# Designing a minibinder against a NifU C-terminal domain protein

The target is a NIF system FeS cluster assembly NifU C-terminal domain-containing protein from Eubacteriales.

Target sequence: MNFMTEIERVLDERVRPALAVHNGNIRVESFEDGILRVRLLGQCGNCPSALDTTQELVASELEAALPQVKQVSLVTGVSDELLEQARAFLHIRA

The site spans helices, strands and a connecting loop, and offers both charged and hydrophobic side chains. An 87-residue minibinder meets it through its second and third helices.

Starting binder: SMQYFLDEFDRLMREAEKKIEGGAGSRLRFRMFAKAARQELINFIESHLPHVKTAKQMRRLKLMAADKLAALSKLMKEFVAELNKQQ

A model of the two together, with the target as the first chain:
Amino acid sequence: MNFMTEIERVLDERVRPALAVHNGNIRVESFEDGILRVRLLGQCGNCPSALDTTQELVASELEAALPQVKQVSLVTGVSDELLEQARAFLHIRA
Amino acid sequence: SMQYFLDEFDRLMREAEKKIEGGAGSRLRFRMFAKAARQELINFIESHLPHVKTAKQMRRLKLMAADKLAALSKLMKEFVAELNKQQ
């Protein structure tokens, strides 16, 4: 519990301001076995190079500030497009 | 190699298909959905792999691919559950 608060503090101070410049944000999904799983929100980059740069910034800031974070992994889940296709194949309205 | 994730997707797809209670129509709808899900995994891997330059980046991509695979597997299971509910 205390450590999750520290993660959020570091994100607020060192990461979210940079993401907000590009209309982006970040959400913590989990922290297990030294792996911090996060999800980028908003329009943080449809370009692969912008996404790589954002991920490197996030990983470097968190790993530098929080030694317990050994690795940062970006969670994407499933796309909205695939969810819509699933509903269509199941004949379920969105 | 990244082929591991596609092979594992195909294994999970076959396991989910075995639980379909409906007939050929239900299996066709699942296969069409599963094809789209498989393509999302392919697109994810192909869009990120060219940017991997270090072992740390490769480990990160493997973690992301594993998490993507888990999400797709969950959706395939939910798809089958809804197909069976509609019977």
């Amino acid at each position: 519990m205390n450590f999750m608060t520290e993660i959020e503090r570091v994100l607020d101070e060192r990461v979210r301001p940079a993401l907000a410049v590009h209309n982006g944000n970040i959400r913590v999904e989990s922290f297990e076995d030294g792996i911090l799983r996060v999800r980028l929100l908003g329009q943080c980059g449809n370009c692969p190079s912008a996404l790589d740069t954002t991920q490197e910034l996030v990983a470097s800031e968190l790993e530098a500030a929080l030694p317990q974070v050994k690795q940062v992994s970006l969670v994407t889940g499933v796309s909205d497009e695939l969810l819509e296709q699933a509903r269509a194949f199941l004949h379920i309205r969105a | 190699s990244m082929q591991y994730f596609l092979d594992e997707f195909d294994r999970l797809m076959r396991e989910a298909e075995k639980k379909i209670e409906g007939g050929a129509g239900s299996r066709l709808r699942f296969r069409m959905f599963a094809k789209a899900a498989r393509q999302e995994l392919i697109n994810f891997i192909e869009s990120h792999l060219p940017h991997v330059k270090t072992a740390k980046q490769m480990r990160r991509l493997k973690l992301m691919a594993a998490d993507k695979l888990a999400a797709l597997s969950k959706l395939m299971k939910e798809f089958v559950a809804e197909l069976n509910k509609q019977q």

Every structure and binding outcome here comes from computation rather than experiment. Each mutant is built on, and compared with, the baseline, meaning the best design so far. Substitutions are always in the binder, and they come in pairs, so their individual effects are hard to separate.

## Mutant 1

Once p.Met32Phe + p.Met64Ile is introduced, the binder is predicted to bind more loosely. Phe32 keeps methionine's contact with target Phe89, but Ile64 only grazes target Leu74, against which Met64 packs. A shorter, branched side chain may lack the reach. Polar contacts with target Asp52 and Glu56 also disappear, and the starting design stays.

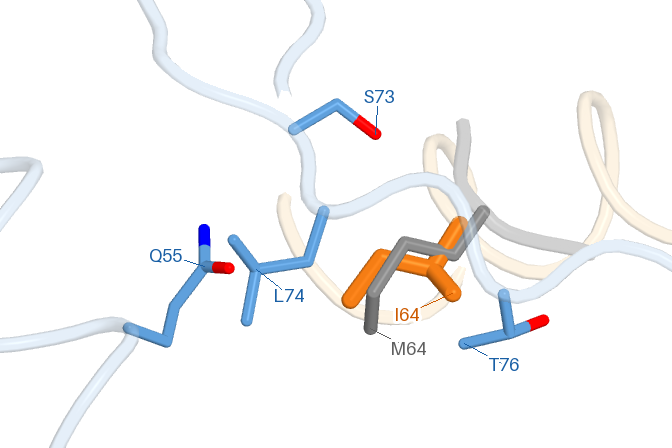
The p.Met64Ile substitution beside target Gln55, Ser73, Leu74 and Thr76, with the old side chain gray, the new one orange and target residues blue. Each close-up shows one of several predicted models, with close polar atoms joined by dashes; a bond that most other predictions lack is treated as absent in the text.

## Mutant 2

Here is what p.Asp67Ile + p.Ala71Ser does in the model: it lowers affinity sharply. No reliable pose emerges, so any explanation rests on the baseline. There, Asp67 forms a salt bridge with target Arg37, which isoleucine cannot do. Ala71 sits against target Gly77, where a hydroxyl may be awkward.

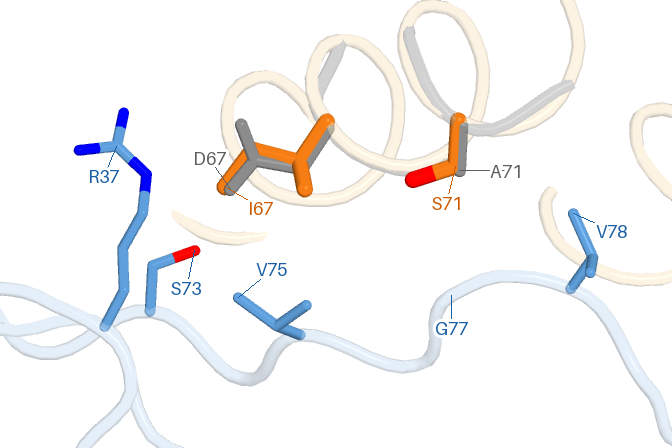
The p.Asp67Ile + p.Ala71Ser mutant laid onto the baseline pose, near target Arg37, Ser73 and Gly77.

## Mutant 3

Relative to the baseline, p.Glu40Val + p.Leu63Thr greatly lowers predicted affinity, and the binder cannot be placed with confidence. Glu40 normally hydrogen-bonds to both the backbone and side chain of target Ser79, bonds that valine cannot supply. Threonine also offers less hydrophobic surface than Leu63, which lies on target Gln71 and Ser73.

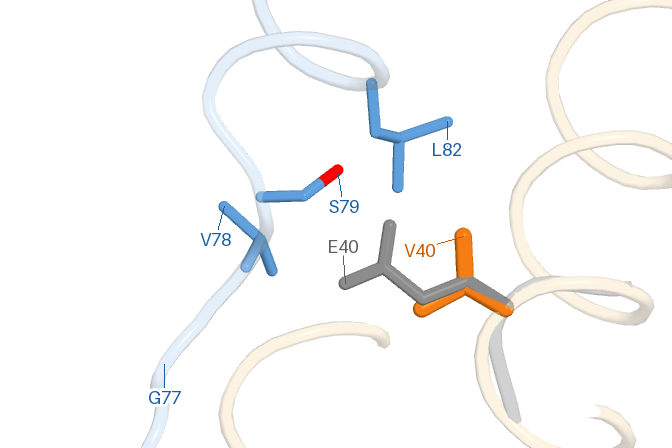
The p.Glu40Val substitution, overlaid on the baseline pose beside target Ser79 and Leu82.

## Mutant 4

With p.Glu40Arg + p.Gln57Val, the binder is expected to grip far worse. Its pose is again uncertain. Arginine donates hydrogen bonds where Glu40 accepts them, a likely mismatch for the target's Ser79 loop. Val57, meanwhile, cannot reproduce glutamine's hydrogen bond to target Glu56.

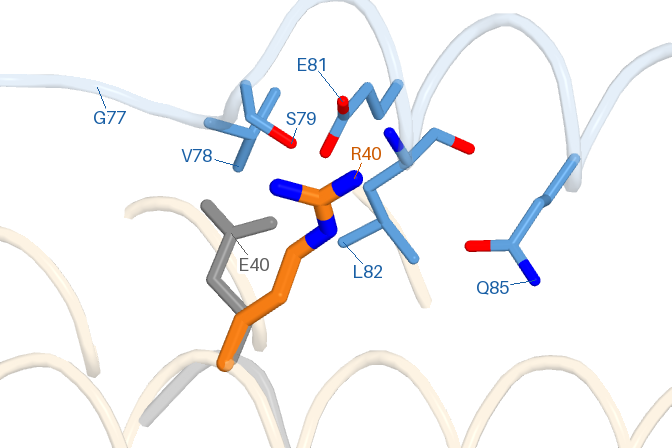
The p.Glu40Arg substitution, placed on the baseline pose near target Ser79, Glu81 and Leu82.

## Mutant 5

The p.Arg60Leu + p.Leu63Met form is predicted to grip less tightly. Arg60 packs against target Gln55, whereas Leu60 merely brushes it. Met63 finds no stable partner in place of leucine's contacts with target Gln71 and Ser73, and binder Lys68 loses its hydrogen bond to target Thr76. New contacts nearby apparently fail to compensate.

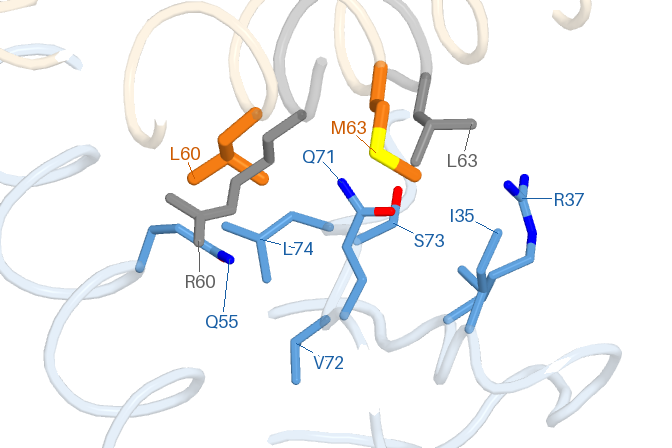
The p.Arg60Leu + p.Leu63Met pair facing target Gln55, Gln71, Ser73 and Leu74.

## Mutant 6

Against the baseline, p.Glu40Arg + p.Arg60Glu is predicted to make a much poorer binder, with no dependable pose. Glu60 puts negative charge near an acidic target helix, which may contribute. Still, three different pairs that replace Glu40 have now fared alike, suggesting that its bonds to target Ser79 anchor the complex.

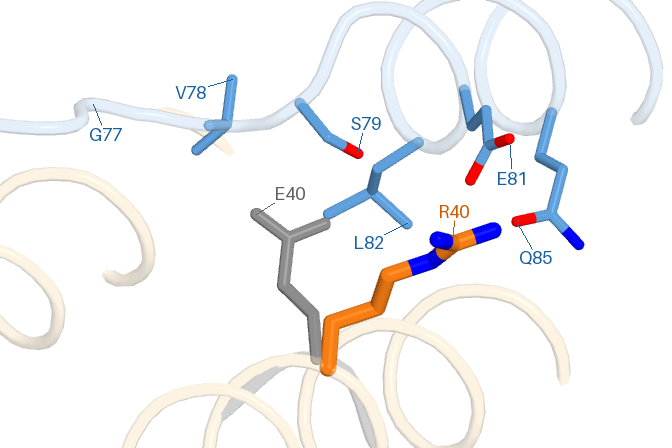
The p.Glu40Arg substitution of this mutant, superimposed on the baseline pose beside target Val78, Ser79 and Glu81.

## Mutant 7

Once p.Met32Tyr + p.Gln86Glu is in place, modelled binding is about as before. Tyr32 takes over the packing against target Phe89. Glu86 lacks glutamine's donor group and loses the hydrogen bond to the backbone of target Leu90. That peripheral bond seems dispensable, unless tyrosine offsets its loss. The baseline is unchanged.

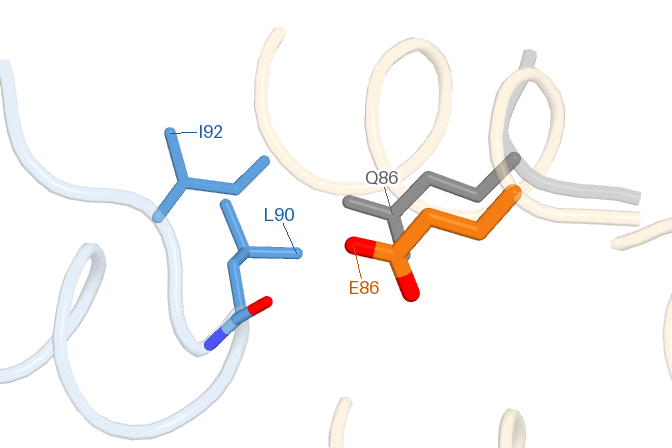
The p.Gln86Glu substitution near target Leu90 and Ile92.

## Mutant 8

Here is the computed effect of p.Gly25Ser + p.Gln57Lys: it raises affinity. Lys57 trades glutamine's hydrogen bond for packing against target Glu56, and its positive charge plausibly suits this acidic patch. Position 25 makes no lasting target contact either way, though serine might steady the second helix. Binder Phe33 gains contact with target Gln85, while His48 and His51 lose some contacts. Both substitutions enter the baseline.

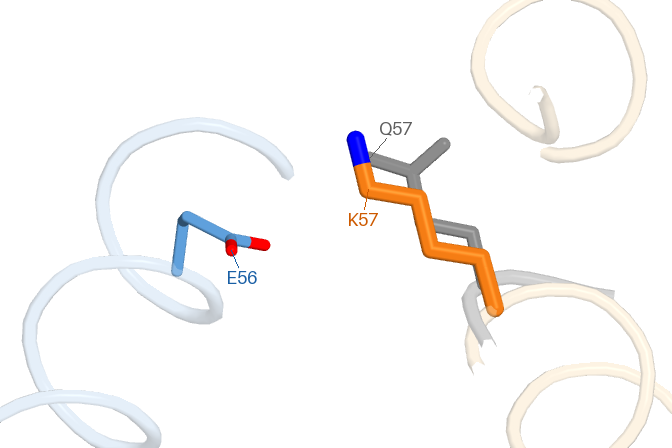
The p.Gln57Lys substitution beside target Glu56.

## Mutant 9

Measured against the new baseline, p.Phe33Ile + p.Asp67Asn lowers predicted affinity by a wide margin. Ile33 still meets target Gln85, Ala86 and Phe89 but loses Leu82, and neighboring hydrophobic contacts thin out. Asn67 hydrogen-bonds to target Arg37 and Ser73, but a neutral amide cannot keep the salt bridge. Together with mutant 2, this hints that the charge at 67 matters.

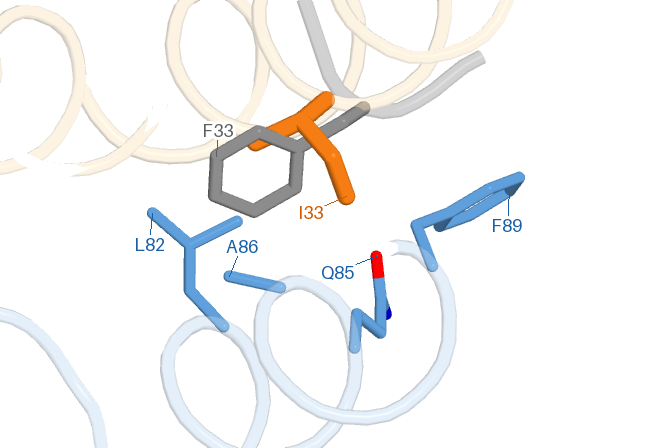
The p.Phe33Ile substitution against target Leu82, Gln85, Ala86 and Phe89.

## Mutant 10

With p.Phe33Leu + p.His48Arg, the binder is predicted to grip better. Unlike isoleucine, Leu33 preserves all of phenylalanine's contacts, including target Leu82, so shape may matter more here than aromaticity. Arg48 only skims target Leu51, Gln55 and Thr76, where His48 has no steady contact. Binder Met64 and Asp67 both gain contact with target Ser73, which may indicate better seating. The pair is carried forward.

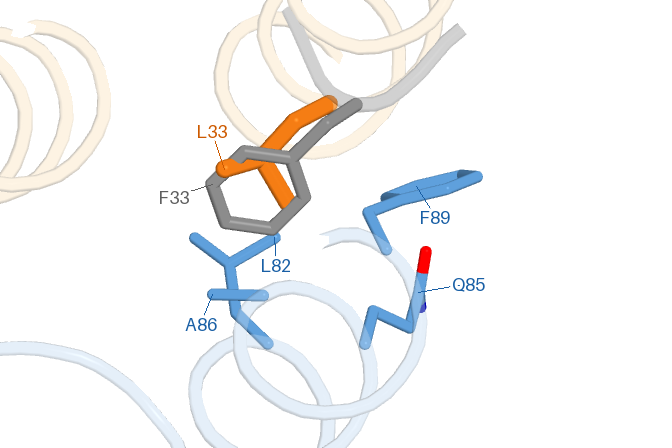
The p.Phe33Leu substitution against target Leu82, Gln85, Ala86 and Phe89.

## Mutant 11

The p.Arg59Ile + p.Met64Phe form is expected to grip far less tightly. Phe64 retains methionine's contacts with target Gln55, Ser73 and Leu74, and position 59 hardly reaches target Gln71 in either form. Elsewhere, binder Leu63 and Asp67 lose packing against target Ile35 and Arg37, respectively. A rigid ring may disturb its neighbors, but the contacts do not explain so large a drop.

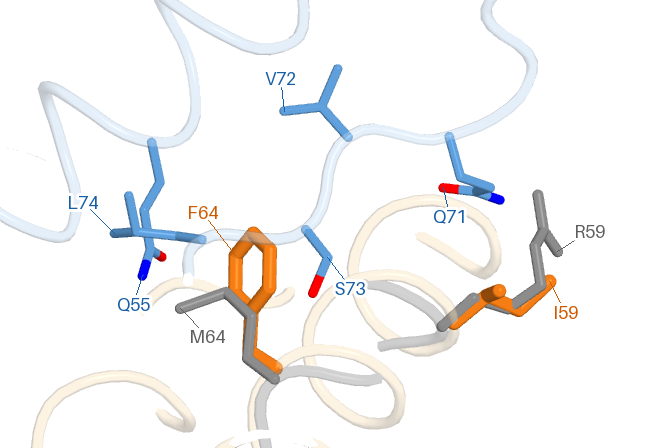
The p.Arg59Ile + p.Met64Phe pair near target Gln55, Gln71, Ser73 and Leu74.

## Mutant 12

Against the baseline, p.Lys57Glu + p.Arg60Thr is predicted to leave a far poorer binder. In the current baseline, Lys57 and Arg60 form salt bridges with target Asp52 and Glu56, respectively. The mutant loses both and shifts its pose: Glu57 lies against target Pro48 and Ser49, and Thr60 hydrogen-bonds to target Asp52. Binder Lys56 also loses its bridge to target Glu63. The acidic helix appears to call for positive partners.

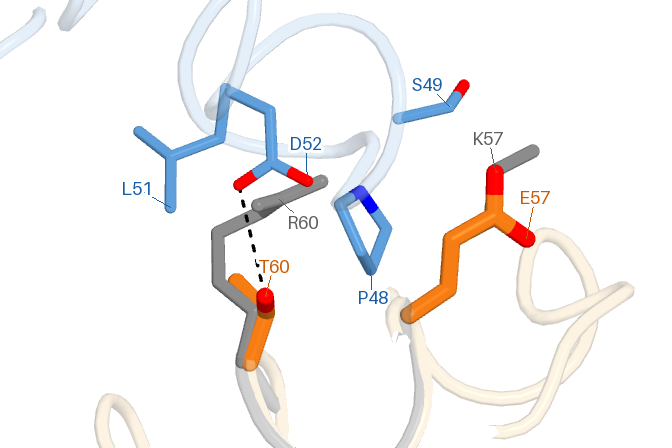
The p.Lys57Glu + p.Arg60Thr pair near target Pro48, Ser49, Leu51 and Asp52, with the old binder laid onto the new pose.

## Mutant 13

Once p.Leu75Phe + p.Phe79Trp is introduced, the binder is predicted to bind more tightly. Phe75 keeps leucine's contacts with target Val78 and Leu82 and extends to target Leu83 and Ala86. Trp79 preserves the packing on target Ala86, Phe89 and Leu90, and its indole NH adds a hydrogen bond to the Ala86 backbone. Larger rings seem to cover this hydrophobic face more fully. This mutant becomes the baseline.

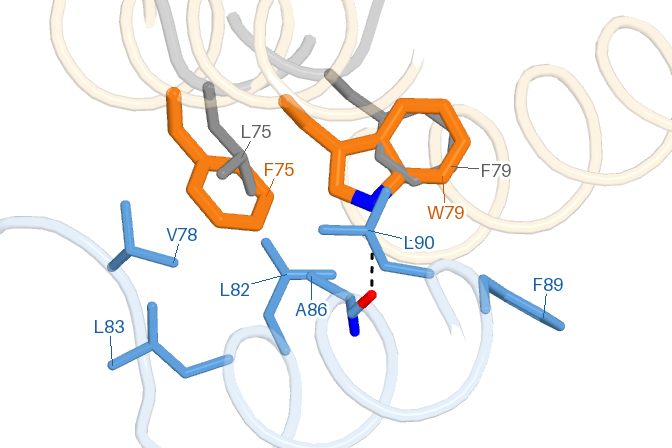
The p.Leu75Phe + p.Phe79Trp pair against target Val78, Leu82, Leu83, Ala86, Phe89 and Leu90.

## Mutant 14

Here is what p.Ala36Pro + p.Phe75Leu does to predicted affinity: it lowers it. Returning to Leu75 gives up contact with target Ala86. Pro36, like alanine, scarcely meets the target, but proline can distort a helix, and binder Arg29, Leu33 and Ala37 all lose contacts along this one. The result therefore does not isolate the value of Phe75.

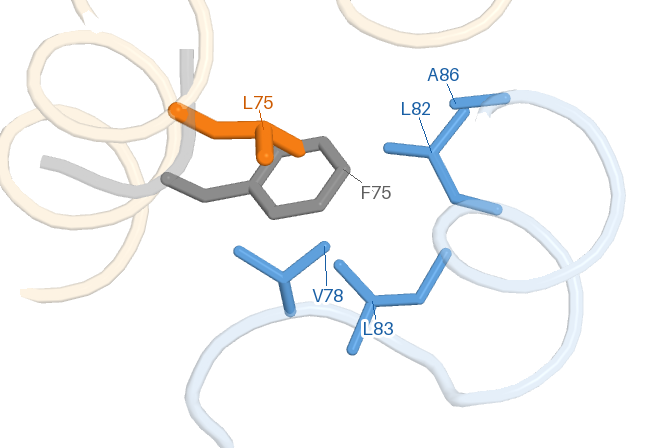
The p.Phe75Leu substitution beside target Val78, Leu82, Leu83 and Ala86.

## Mutant 15

Compared with the baseline, p.Ala36Leu + p.Met64Gln lowers modelled affinity. Leu36 is long enough to pack against target Gln85. Gln64 gains a hydrogen bond to target Gln55 but surrenders methionine's packing across target Gln55, Ser73 and Leu74. With the isoleucine and phenylalanine results, this suggests that position 64 prefers a flexible, nonpolar side chain.

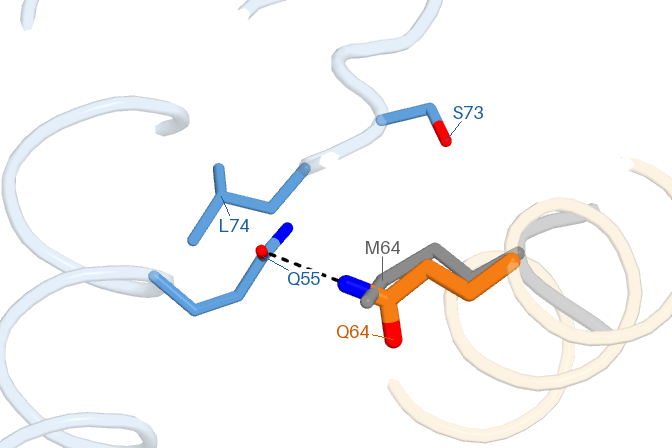
The p.Met64Gln substitution near target Gln55, Ser73 and Leu74.

## Mutant 16

With p.Ala37Leu + p.Lys57Arg, the binder is expected to grip about the same. Leu37 contacts target Leu82 just as alanine does. Arg57 stays positive and adds a salt bridge to its packing on target Glu56. Lost contacts with target Thr76, Gly77 and Gln85 may cancel any benefit, and neither substitution is kept.

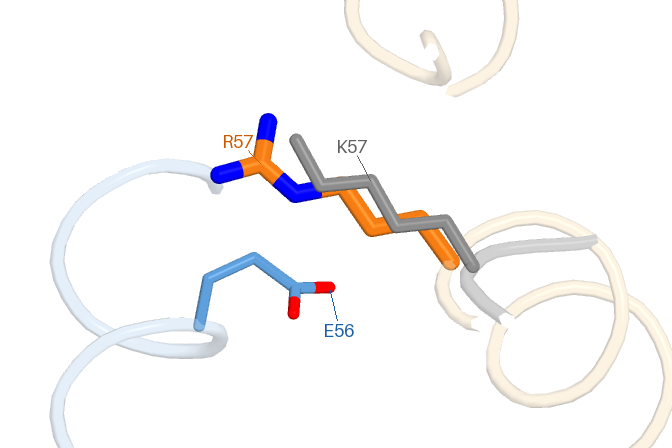
The p.Lys57Arg substitution beside target Glu56.

## Mutant 17

The p.Arg59Thr + p.Trp79Leu form is predicted to grip less tightly. Leu79 reaches only target Leu90, losing tryptophan's packing on target Ala86 and Phe89 and its backbone hydrogen bond. Thr59 remains at the fringe, near target Gln71. The missing indole is the more visible explanation, although position 59 may contribute.

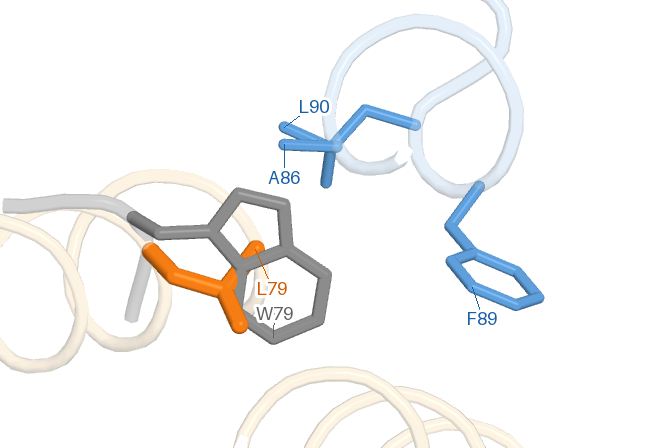
The p.Trp79Leu substitution near target Ala86, Phe89 and Leu90.

## Mutant 18

Against the baseline, p.Phe44His + p.Arg59Ile is predicted to give a much poorer binder. The smaller, more polar His44 all but loses phenylalanine's contact with target Thr76. Ile59 still only grazes target Gln71, while binder Lys57 and Leu63 lose packing. Both mutants carrying Ile59 drop steeply, so position 59 may matter indirectly, perhaps because a β-branched residue suits the helix poorly.

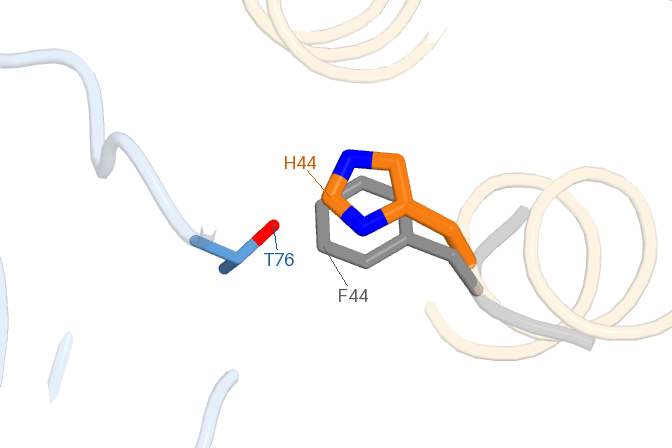
The p.Phe44His substitution beside target Thr76.

## Mutant 19

Once p.Lys68Tyr + p.Phe75Tyr is introduced, the binder is expected to bind more loosely. Tyr68 packs against target Thr76 and Val78 but forfeits lysine's hydrogen bonds to target Thr76 and the Gly77 backbone. Tyr75 loses target Leu82 and Ala86, perhaps because its hydroxyl fits this nonpolar surface badly. Binder Glu40 also loses its bond to the backbone of target Ser79. The baseline stands.

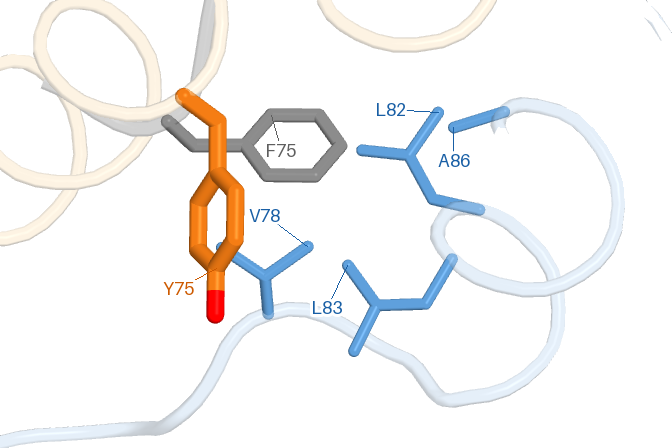
The p.Phe75Tyr substitution against target Val78, Leu82, Leu83 and Ala86.

## The resulting design

The best design overall is mutant 13, which carries p.Gly25Ser + p.Phe33Leu + p.His48Arg + p.Gln57Lys + p.Leu75Phe + p.Phe79Trp. It is predicted to bind far better than the starting design, with a confidently modelled interface.

Final binder: SMQYFLDEFDRLMREAEKKIEGGASSRLRFRMLAKAARQELINFIESRLPHVKTAKKMRRLKLMAADKLAALSKFMKEWVAELNKQQ

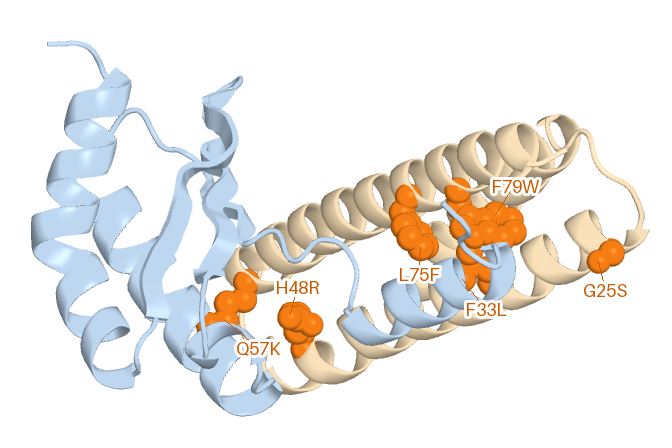
The whole final complex, with the target pale blue, the binder pale orange and side chains that differ from the start shown as orange spheres.

## What this target wants from a binder

The predictions favor broad hydrophobic coverage of the target helix bearing Leu82, Ala86, Phe89 and Leu90. In the binder, that means leucine at 33, phenylalanine at 75 and tryptophan at 79, whose indole also bonds to the target backbone.

Along the target's strands and loop, they favor keeping specific polar partners: binder Glu40 for target Ser79, binder Asp67 for target Arg37, and binder Lys68 for target Thr76 and Gly77. Binder Phe44, Leu63 and Met64 supply the accompanying packing, with little Ala71 against target Gly77. Opposite target Asp52, Glu56 and Glu63, they favor positive side chains at binder positions 56, 57 and 60. Binder positions 32, 37 and 86 look more tolerant.

Since every substitution has a companion, the warnings are inferences. The predictions disfavor removing the acids at binder positions 40 and 67, stripping positive charge from 57 and 60, replacing Arg59 or Met64, shrinking Trp79, adding a hydroxyl to Phe75, and placing proline within the second helix.